A glutamate stood on a short helical stretch of the Vibrio surface presentation of antigens protein SpaK, its negative charge set among a serine, a proline and a threonine. The site on this target ran from that helix across a patch of leucines and isoleucines to a β-strand, and a 93-residue minibinder was varied against it. All structures and binding outcomes described here came from computer prediction, and none was measured.

Target sequence: MPPPIHSMNSQPVLNQELDTLISHFLVNIGLSPETLRDLHAENTLAIQIQGLPDVMLSRMNSGLWLWSQLPDLTNSKLMDYAAPVLSLIIPPLEGVEGGQVTLGLGDNGYELKALVSSQMLAEENGLETVFRGFSNKLALLQHELQLGG

Starting binder sequence: SGRKASPIIDKNGIEKIVLEIVEETDDARIIYDTIVSEEKDANGNPVYKRLNVVVTKPYKKEGDKKEKPTIIKLDWSEITKAEYLTLLAEILN

Modelled complex:
Amino acid sequence: MPPPIHSMNSQPVLNQELDTLISHFLVNIGLSPETLRDLHAENTLAIQIQGLPDVMLSRMNSGLWLWSQLPDLTNSKLMDYAAPVLSLIIPPLEGVEGGQVTLGLGDNGYELKALVSSQMLAEENGLETVFRGFSNKLALLQHELQLGG
Amino acid sequence: SGRKASPIIDKNGIEKIVLEIVEETDDARIIYDTIVSEEKDANGNPVYKRLNVVVTKPYKKEGDKKEKPTIIKLDWSEITKAEYLTLLAEILN
């Protein structure tokens, strides 16, 4: 009995593909090849861009997550600005699994997160596209909530 | 620690001049990249750019239970021709 056509993807192969895609992304945002070789295969990288909260890039459960903590966001501020926040998170973001970014409450406060779709991971510049869209949505959210600079 | 300056070619064929400085501290290995380029805008006019990349790779300390992430700080800007020439001279010196 032959295996199903779409079940041939294994976790070790996906992890290697993720490493290659992450490396390609890092070169595209500005890392030199020598600096890239100094990085080990880490589960989480923190990308710091001036004017934004840090954007974490995390490998979890054979997937790739973009996420950011919003430590200055309080429940009362979120409720005061609920309408503009909903306007930002309800529309889909290209390349996010399930369509929308998630604004959630974790153990350490609010966070914005998105699982990168497998379709986007298969495209040469897919991760860069999702990263830029996520970062733009994060910047708009920071502005609407009047969080730091 | 180390210092290295070299050209690279990006994916669009644009030559960039990279200065890399590596520092080992008590808590982390830190890599400082200064990257400068001369490019052309849509009208053919020169545009000068600087990108600073700081990579902080924390050492794993005995007893640490949480993985500390590698931090990649990016700071780019358009700069003047005078600023570009100053940075280029510092990089190649």

In the starting model, binder strand 5 paired with the target strand through backbone hydrogen bonds from T70, I72 and L74 to target A46 and Q48. On binder strand 4, L51, V53 and V55 rested against target G30, L31 and T35, respectively. Strands 1 to 3 supplied polar partners for the helical stretch: binder K4 formed a salt bridge with the glutamate, target E34, binder R29 formed another with target D38, and binder E20 and D33 hydrogen bonded to target T35. This was the first working design. Every swap was made in the binder, and each variant was compared with the working design of the moment.

L74V, on strand 5, was a poorer predicted binder and was set aside. The leucine had lain against target I29 while its backbone bonded to target Q48. Valine kept the backbone bond but lost the side-chain contact, probably because it is a carbon shorter. New contacts from binder I35 to target G30 and from binder V55 to target L31 did not make up the difference.

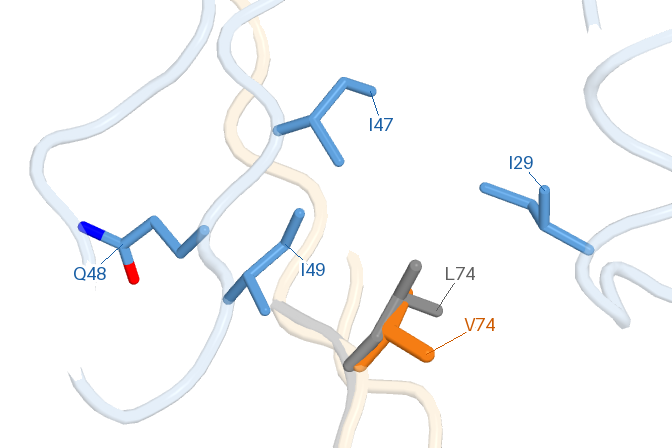
L74V is shown with target I29, I47, Q48 and I49, with the old side chain in gray, the new one in orange and the target residues in blue. Here and below, any dashes link polar atoms that lie close in one sampled model; some don't hold up in repeat predictions, and the text doesn't count them.

I72F, on the same strand, gave a far poorer predicted binder. The isoleucine had nestled against target L31 and I47, in the middle of the backbone pairing with target A46 and Q48. With phenylalanine the binder could not be placed reliably, so no new contacts could be read. A rigid aromatic ring may simply have been too bulky for a space that suited a branched aliphatic chain. I72 stayed.

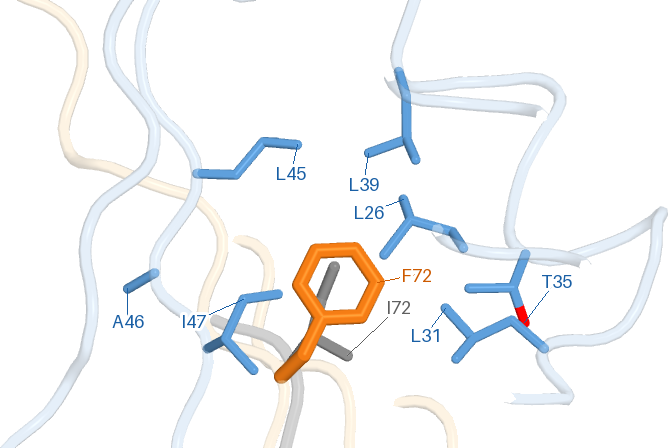
I72F is shown among target L26, L31, T35, L39, L45, A46 and I47.

With T25G, in a binder loop, predicted binding was about the same. Neither threonine nor glycine made lasting contact with the target. Elsewhere, binder K4 settled against target E34 and binder E67 gained a hydrogen bond to target N43, with no evident net benefit. The loop seemed to tolerate losing this side chain, but the swap was not carried forward.

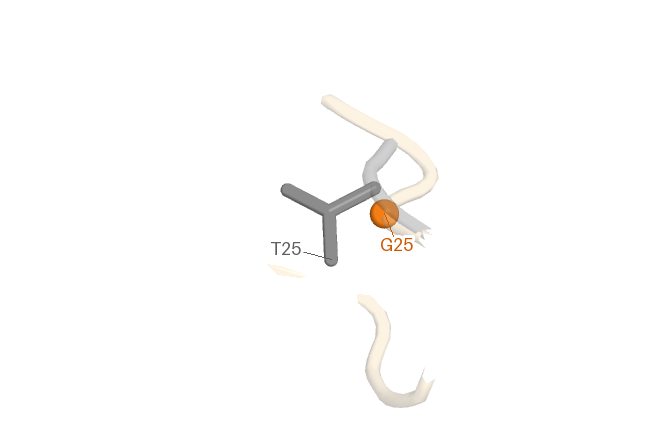
T25G is shown alone, with no target residue near enough to draw.

The strand 4 swap V55E produced a much poorer predicted binder and was dropped. Valine had rested on target T35, whereas the glutamate variant had no dependable bound arrangement. One plausible cause was the cost of stripping water from a carboxylate against the target helix, which already carried the acids E34 and D38.

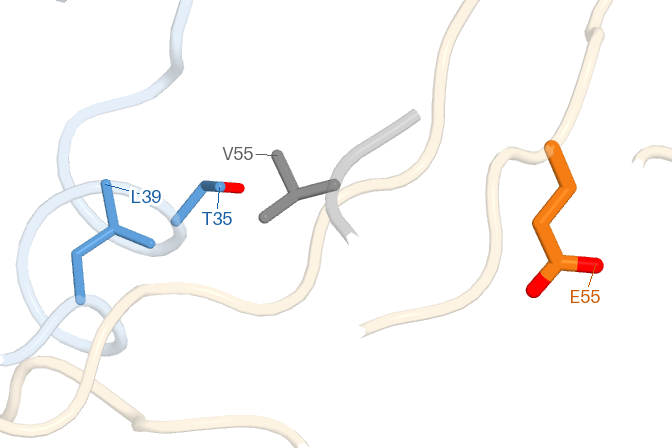
V55E is shown with target T35 and L39, the variant laid onto the earlier design's pose.

V53L, also on strand 4, came out as a poorer predicted binder. Valine had touched target L31, and leucine reached both that residue and target G30. Binder I35 also met target G30, binder L74 met target I47, and binder E67 no longer sat close to the like charge of target E42. These changes looked favorable and did not explain the result. Valine's stronger preference for β-strands may have mattered, and it was retained.

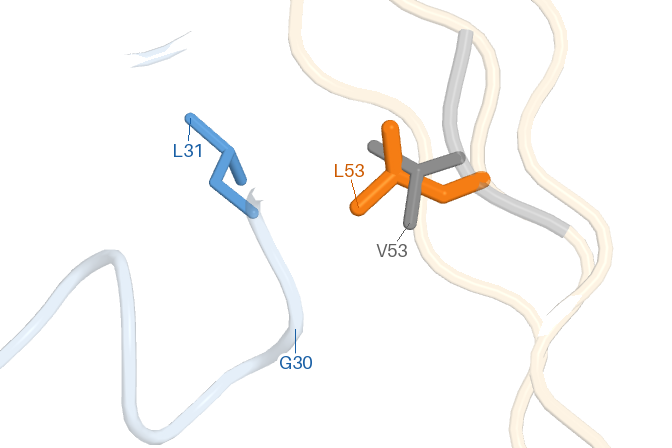
V53L is shown beside target G30 and L31.

On strand 3, D33N made a poorer predicted binder. The aspartate had hydrogen bonded to target S32 and T35, while asparagine only grazed target G30, L31 and S32. Binder L51 also left target G30, and binder P69 left target T44. Since the two side chains are nearly the same size, the difference probably lay in chemistry: a carboxylate accepts hydrogen bonds from hydroxyl groups more strongly than a neutral amide does. The working design kept D33.

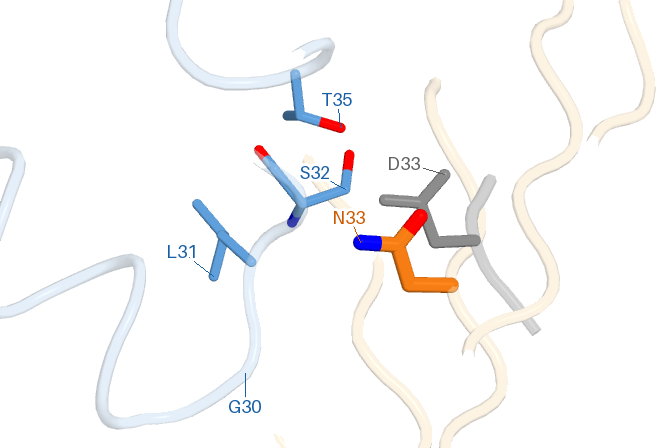
D33N is shown with target G30, L31, S32 and T35.

S6F, on strand 1, was a better predicted binder. Serine had made no persistent contact, but the phenylalanine ring lay across target S32 and E34. Even polar residues offer carbon atoms for a ring to cover, and this added surface was a likely source of the gain. Binder K57 also formed a salt bridge with target E42. The swap entered the working design.

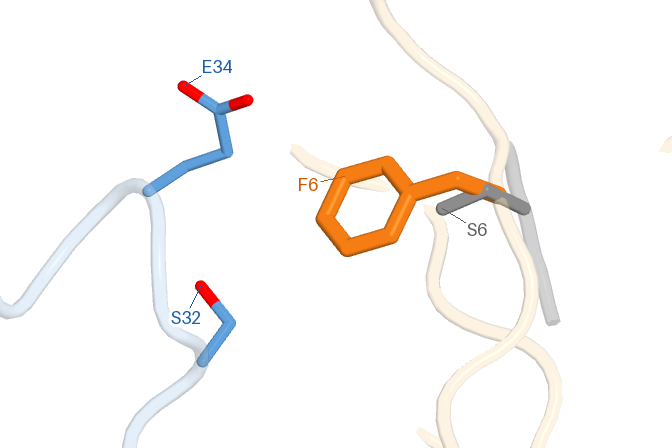
S6F is shown next to target S32 and E34.

The strand 5 variant K73H was a poorer predicted binder than the new working design. Lysine and histidine both leaned on target Q48, and the variant added a contact between binder K11 and target N28, so the contacts offered no clear explanation. Lysine's flexible chain or its positive charge may have suited this position better. It stayed in place.

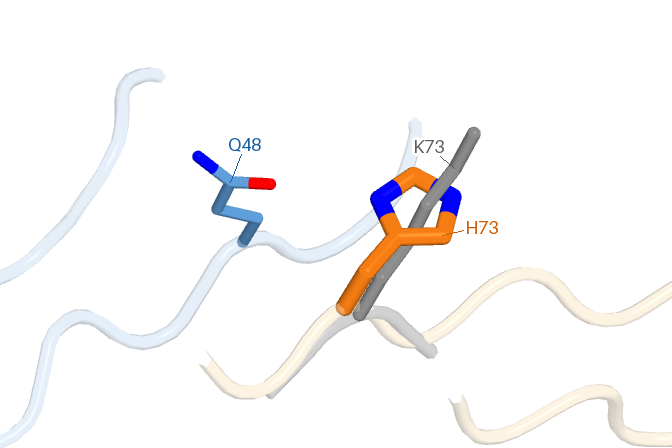
K73H is shown beside target Q48.

Farther along strand 5, W76Y yielded a better predicted binder. Tryptophan, for all its size, had held no stable contact with the target. Tyrosine hydrogen bonded to the backbone of target I29 and packed against target I49. Its smaller ring, tipped with a hydroxyl, apparently suited a spot where a polar backbone group lay beside a hydrophobic side chain. The working design now carried S6F+W76Y.

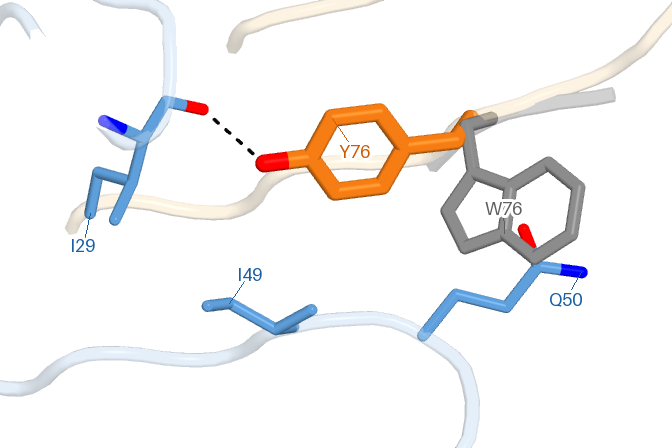
W76Y is shown with target I29, I49 and Q50.

I71M, on strand 5, turned out a far poorer predicted binder and was discarded. Isoleucine had sat against target Q48, whereas methionine lay against target A46 and D54. Several contacts present in the working design disappeared: binder P69 with target M56, binder I72 with target I47, and the backbone bond from binder L74 to target Q50. Losses spread along the pairing suggested that the β-branched isoleucine had helped hold the whole strand in position.

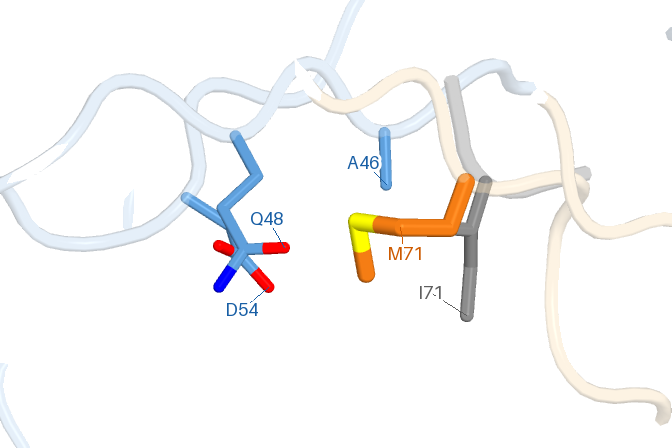
I71M is shown with target A46, Q48 and D54.

Shortening a loop residue with E67D gave a poorer predicted binder. The glutamate had only brushed target N43 and T44, and aspartate made no regular contact. Binder I8 gained a contact with target P33, but binder P69 lost target M56, and target Q50 lost both its backbone bond to binder L74 and its packing with binder D75. The cost probably arose from these indirect changes, though how the swap caused them was unclear. E67 was kept.

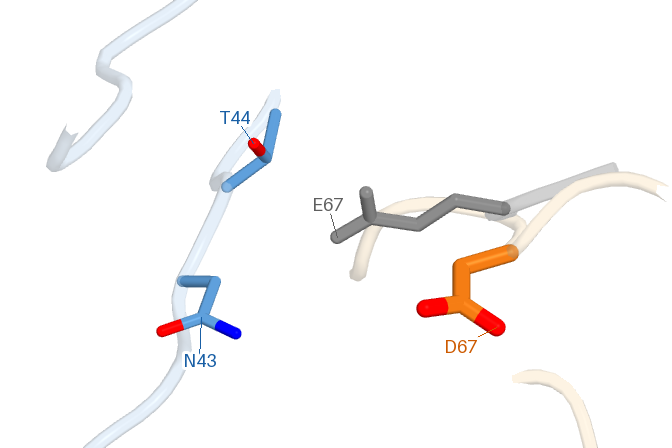
E67D is shown near target N43 and T44.

The same shortening on strand 2, E20D, made a much poorer predicted binder. Glutamate had hydrogen bonded to target T35, while aspartate merely skimmed target S32, E34 and T35. The contacts with target M56 and Q50 were again lost. With one methylene fewer, the side chain seemed to keep a negative charge near target E34 without the reach to make a compensating bond. The working design was unchanged.

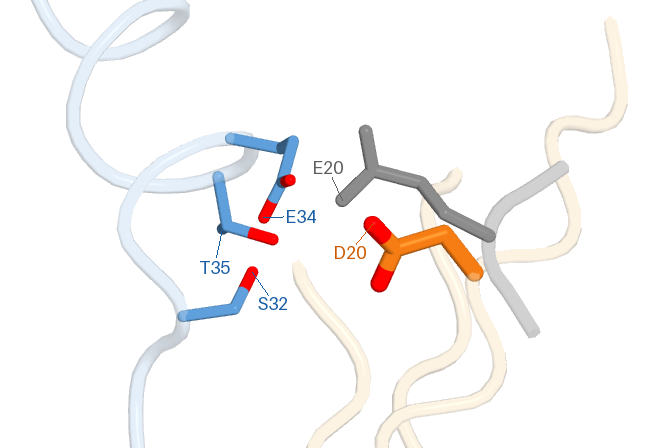
E20D is shown with target S32, E34 and T35.

At the same position, E20H was a better predicted binder. Histidine preserved the hydrogen bond to target T35 and also laid its ring against target E34 and T35. Nearby, binder I8 met target P33 and binder V18 met target S32. Taken with the aspartate result, this suggested that the position needed to reach the threonine, and did best when a largely neutral ring did so beside the acidic helix. The working design became S6F+E20H+W76Y.

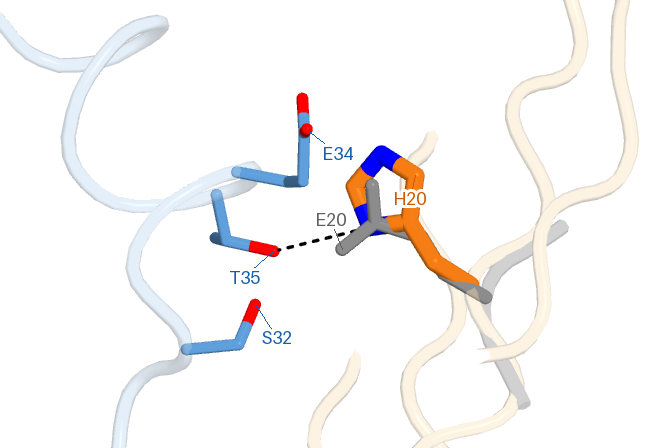
E20H is shown with target S32, E34 and T35.

D75Q, on strand 5, resulted in a far poorer predicted binder and was not kept. The aspartate had rested against target Q50, but glutamine found no consistent partner. Binder P69, I71 and I72 also lost their contacts with target M56, Q48 and L45, respectively. The strand appeared to sit less snugly, although this swap could not separate the effect of added length from that of lost charge.

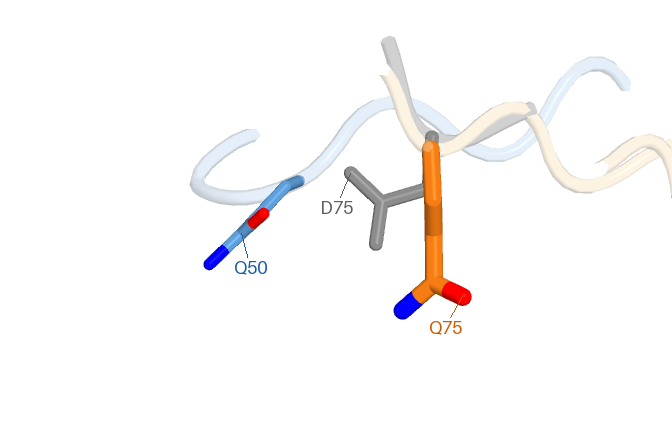
D75Q is shown beside target Q50.

The variant with T34I, on strand 3, was a much poorer predicted binder. Neither side chain engaged the target steadily, yet binder H20 lost its hydrogen bond to target T35, binder V18 left target S32, and binder K11 left target N28. The effect was presumably indirect, perhaps a shift in the sheet that presented those residues. The threonine remained.

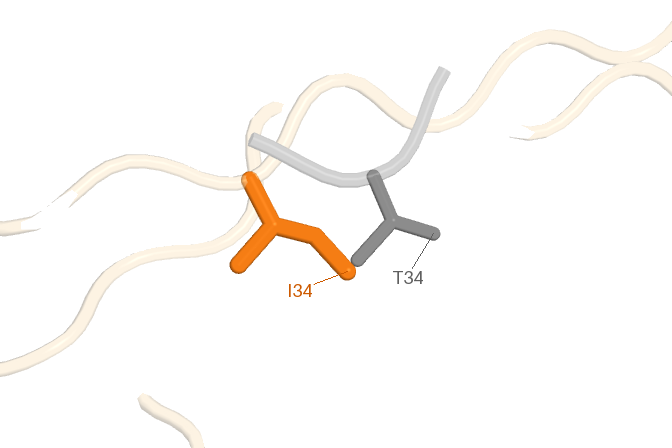
T34I is shown with the old binder laid onto the new pose and no target residue close enough to draw.

One residue along, I35V gave a poorer predicted binder and was set aside. Both isoleucine and valine made only glancing contact with target G30. The differences lay elsewhere, as binder P69, I72 and L74 parted from target M56, L45 and I49, respectively. Isoleucine's extra carbon may have supported packing within the binder that kept those residues in place.

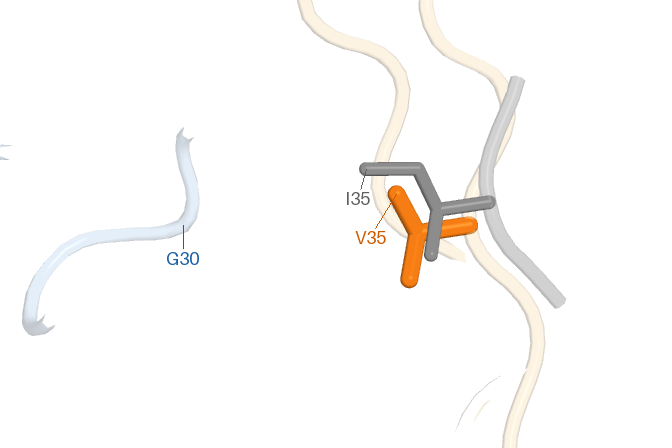
I35V is shown near target G30.

Placing a charge there with I35E produced a far poorer predicted binder. Isoleucine's light touch on target G30 gave way to a complex too uncertain to interpret. Together with the valine result, this pointed to a need for hydrophobic bulk, with trimming costly and a carboxylate much more so. The working design retained I35.

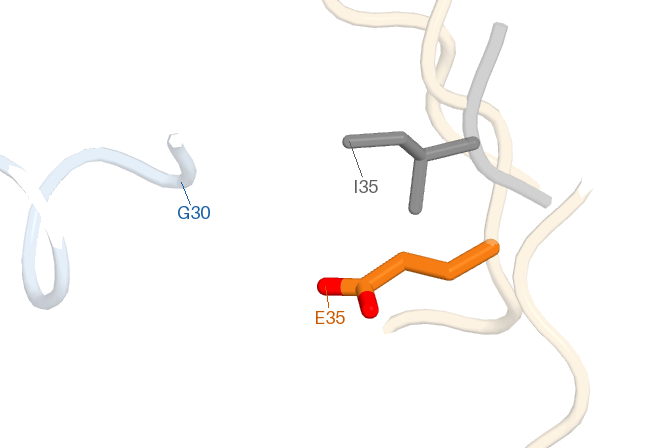
I35E is shown near target G30, the variant laid onto the earlier design's pose.

I31V, on strand 3, was neither a clearly better nor a clearly poorer predicted binder. Isoleucine had covered target T35 and D38, and valine reached only target T35. The lost contact seemed dispensable, perhaps because binder R29 still held target D38 in a salt bridge. The swap was not adopted.

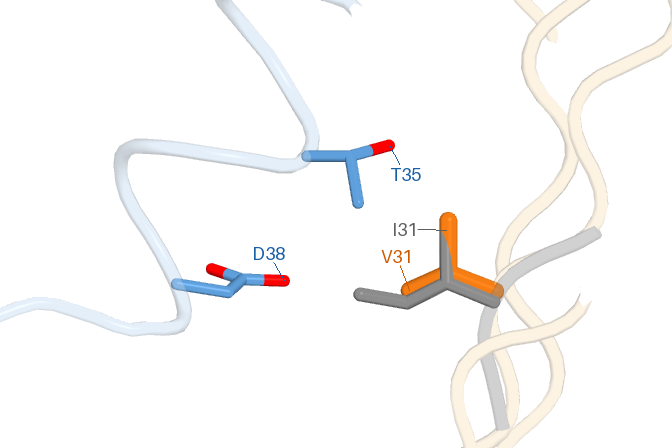
I31V is shown with target T35 and D38.

The best design overall was S6F+E20H+W76Y. It was a far better predicted binder than the starting design, and its interface was modelled with confidence.

Final binder sequence: SGRKAFPIIDKNGIEKIVLHIVEETDDARIIYDTIVSEEKDANGNPVYKRLNVVVTKPYKKEGDKKEKPTIIKLDYSEITKAEYLTLLAEILN

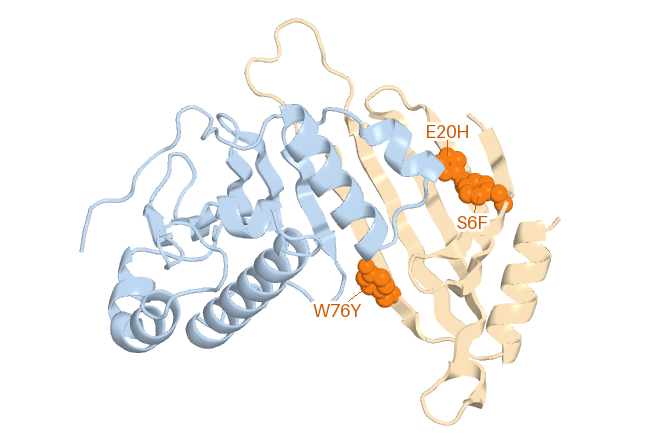
The whole final complex is shown with the target in pale blue, the binder in pale orange and the side chains that differ from the start as orange spheres.

Against this target, the predictions favored a binder strand paired by its backbone with target A46, Q48 and Q50, and carrying well-fitted aliphatic side chains. That meant isoleucine at binder position 71 against target Q48, isoleucine at 72 among target L31, L39, L45 and I47, and leucine at 74 reaching target I29 and I49. On the same strand, lysine was preferred at 73 and aspartate at 75, while tyrosine at 76 combined packing with a hydrogen bond to the target backbone.

Around target S32, E34 and T35, the predictions favored rings and well-placed hydrogen bonds: phenylalanine at binder position 6, histidine at 20 and aspartate at 33. Binder K4, R29 and K57 paired with target E34, D38 and E42 in the final model, though none of them was varied. Valine was the preferred choice at binder positions 53 and 55, and either valine or isoleucine served at 31.

The binder changes that the predictions disfavored included an aromatic ring at 72, methionine at 71, shorter side chains at 20, 35, 67 or 74, amides replacing the acids at 33 and 75, and glutamate at the hydrophobic positions 35 and 55. They also favored keeping binder T34 and I35, which made little or no contact with the target but appeared to support the residues that did.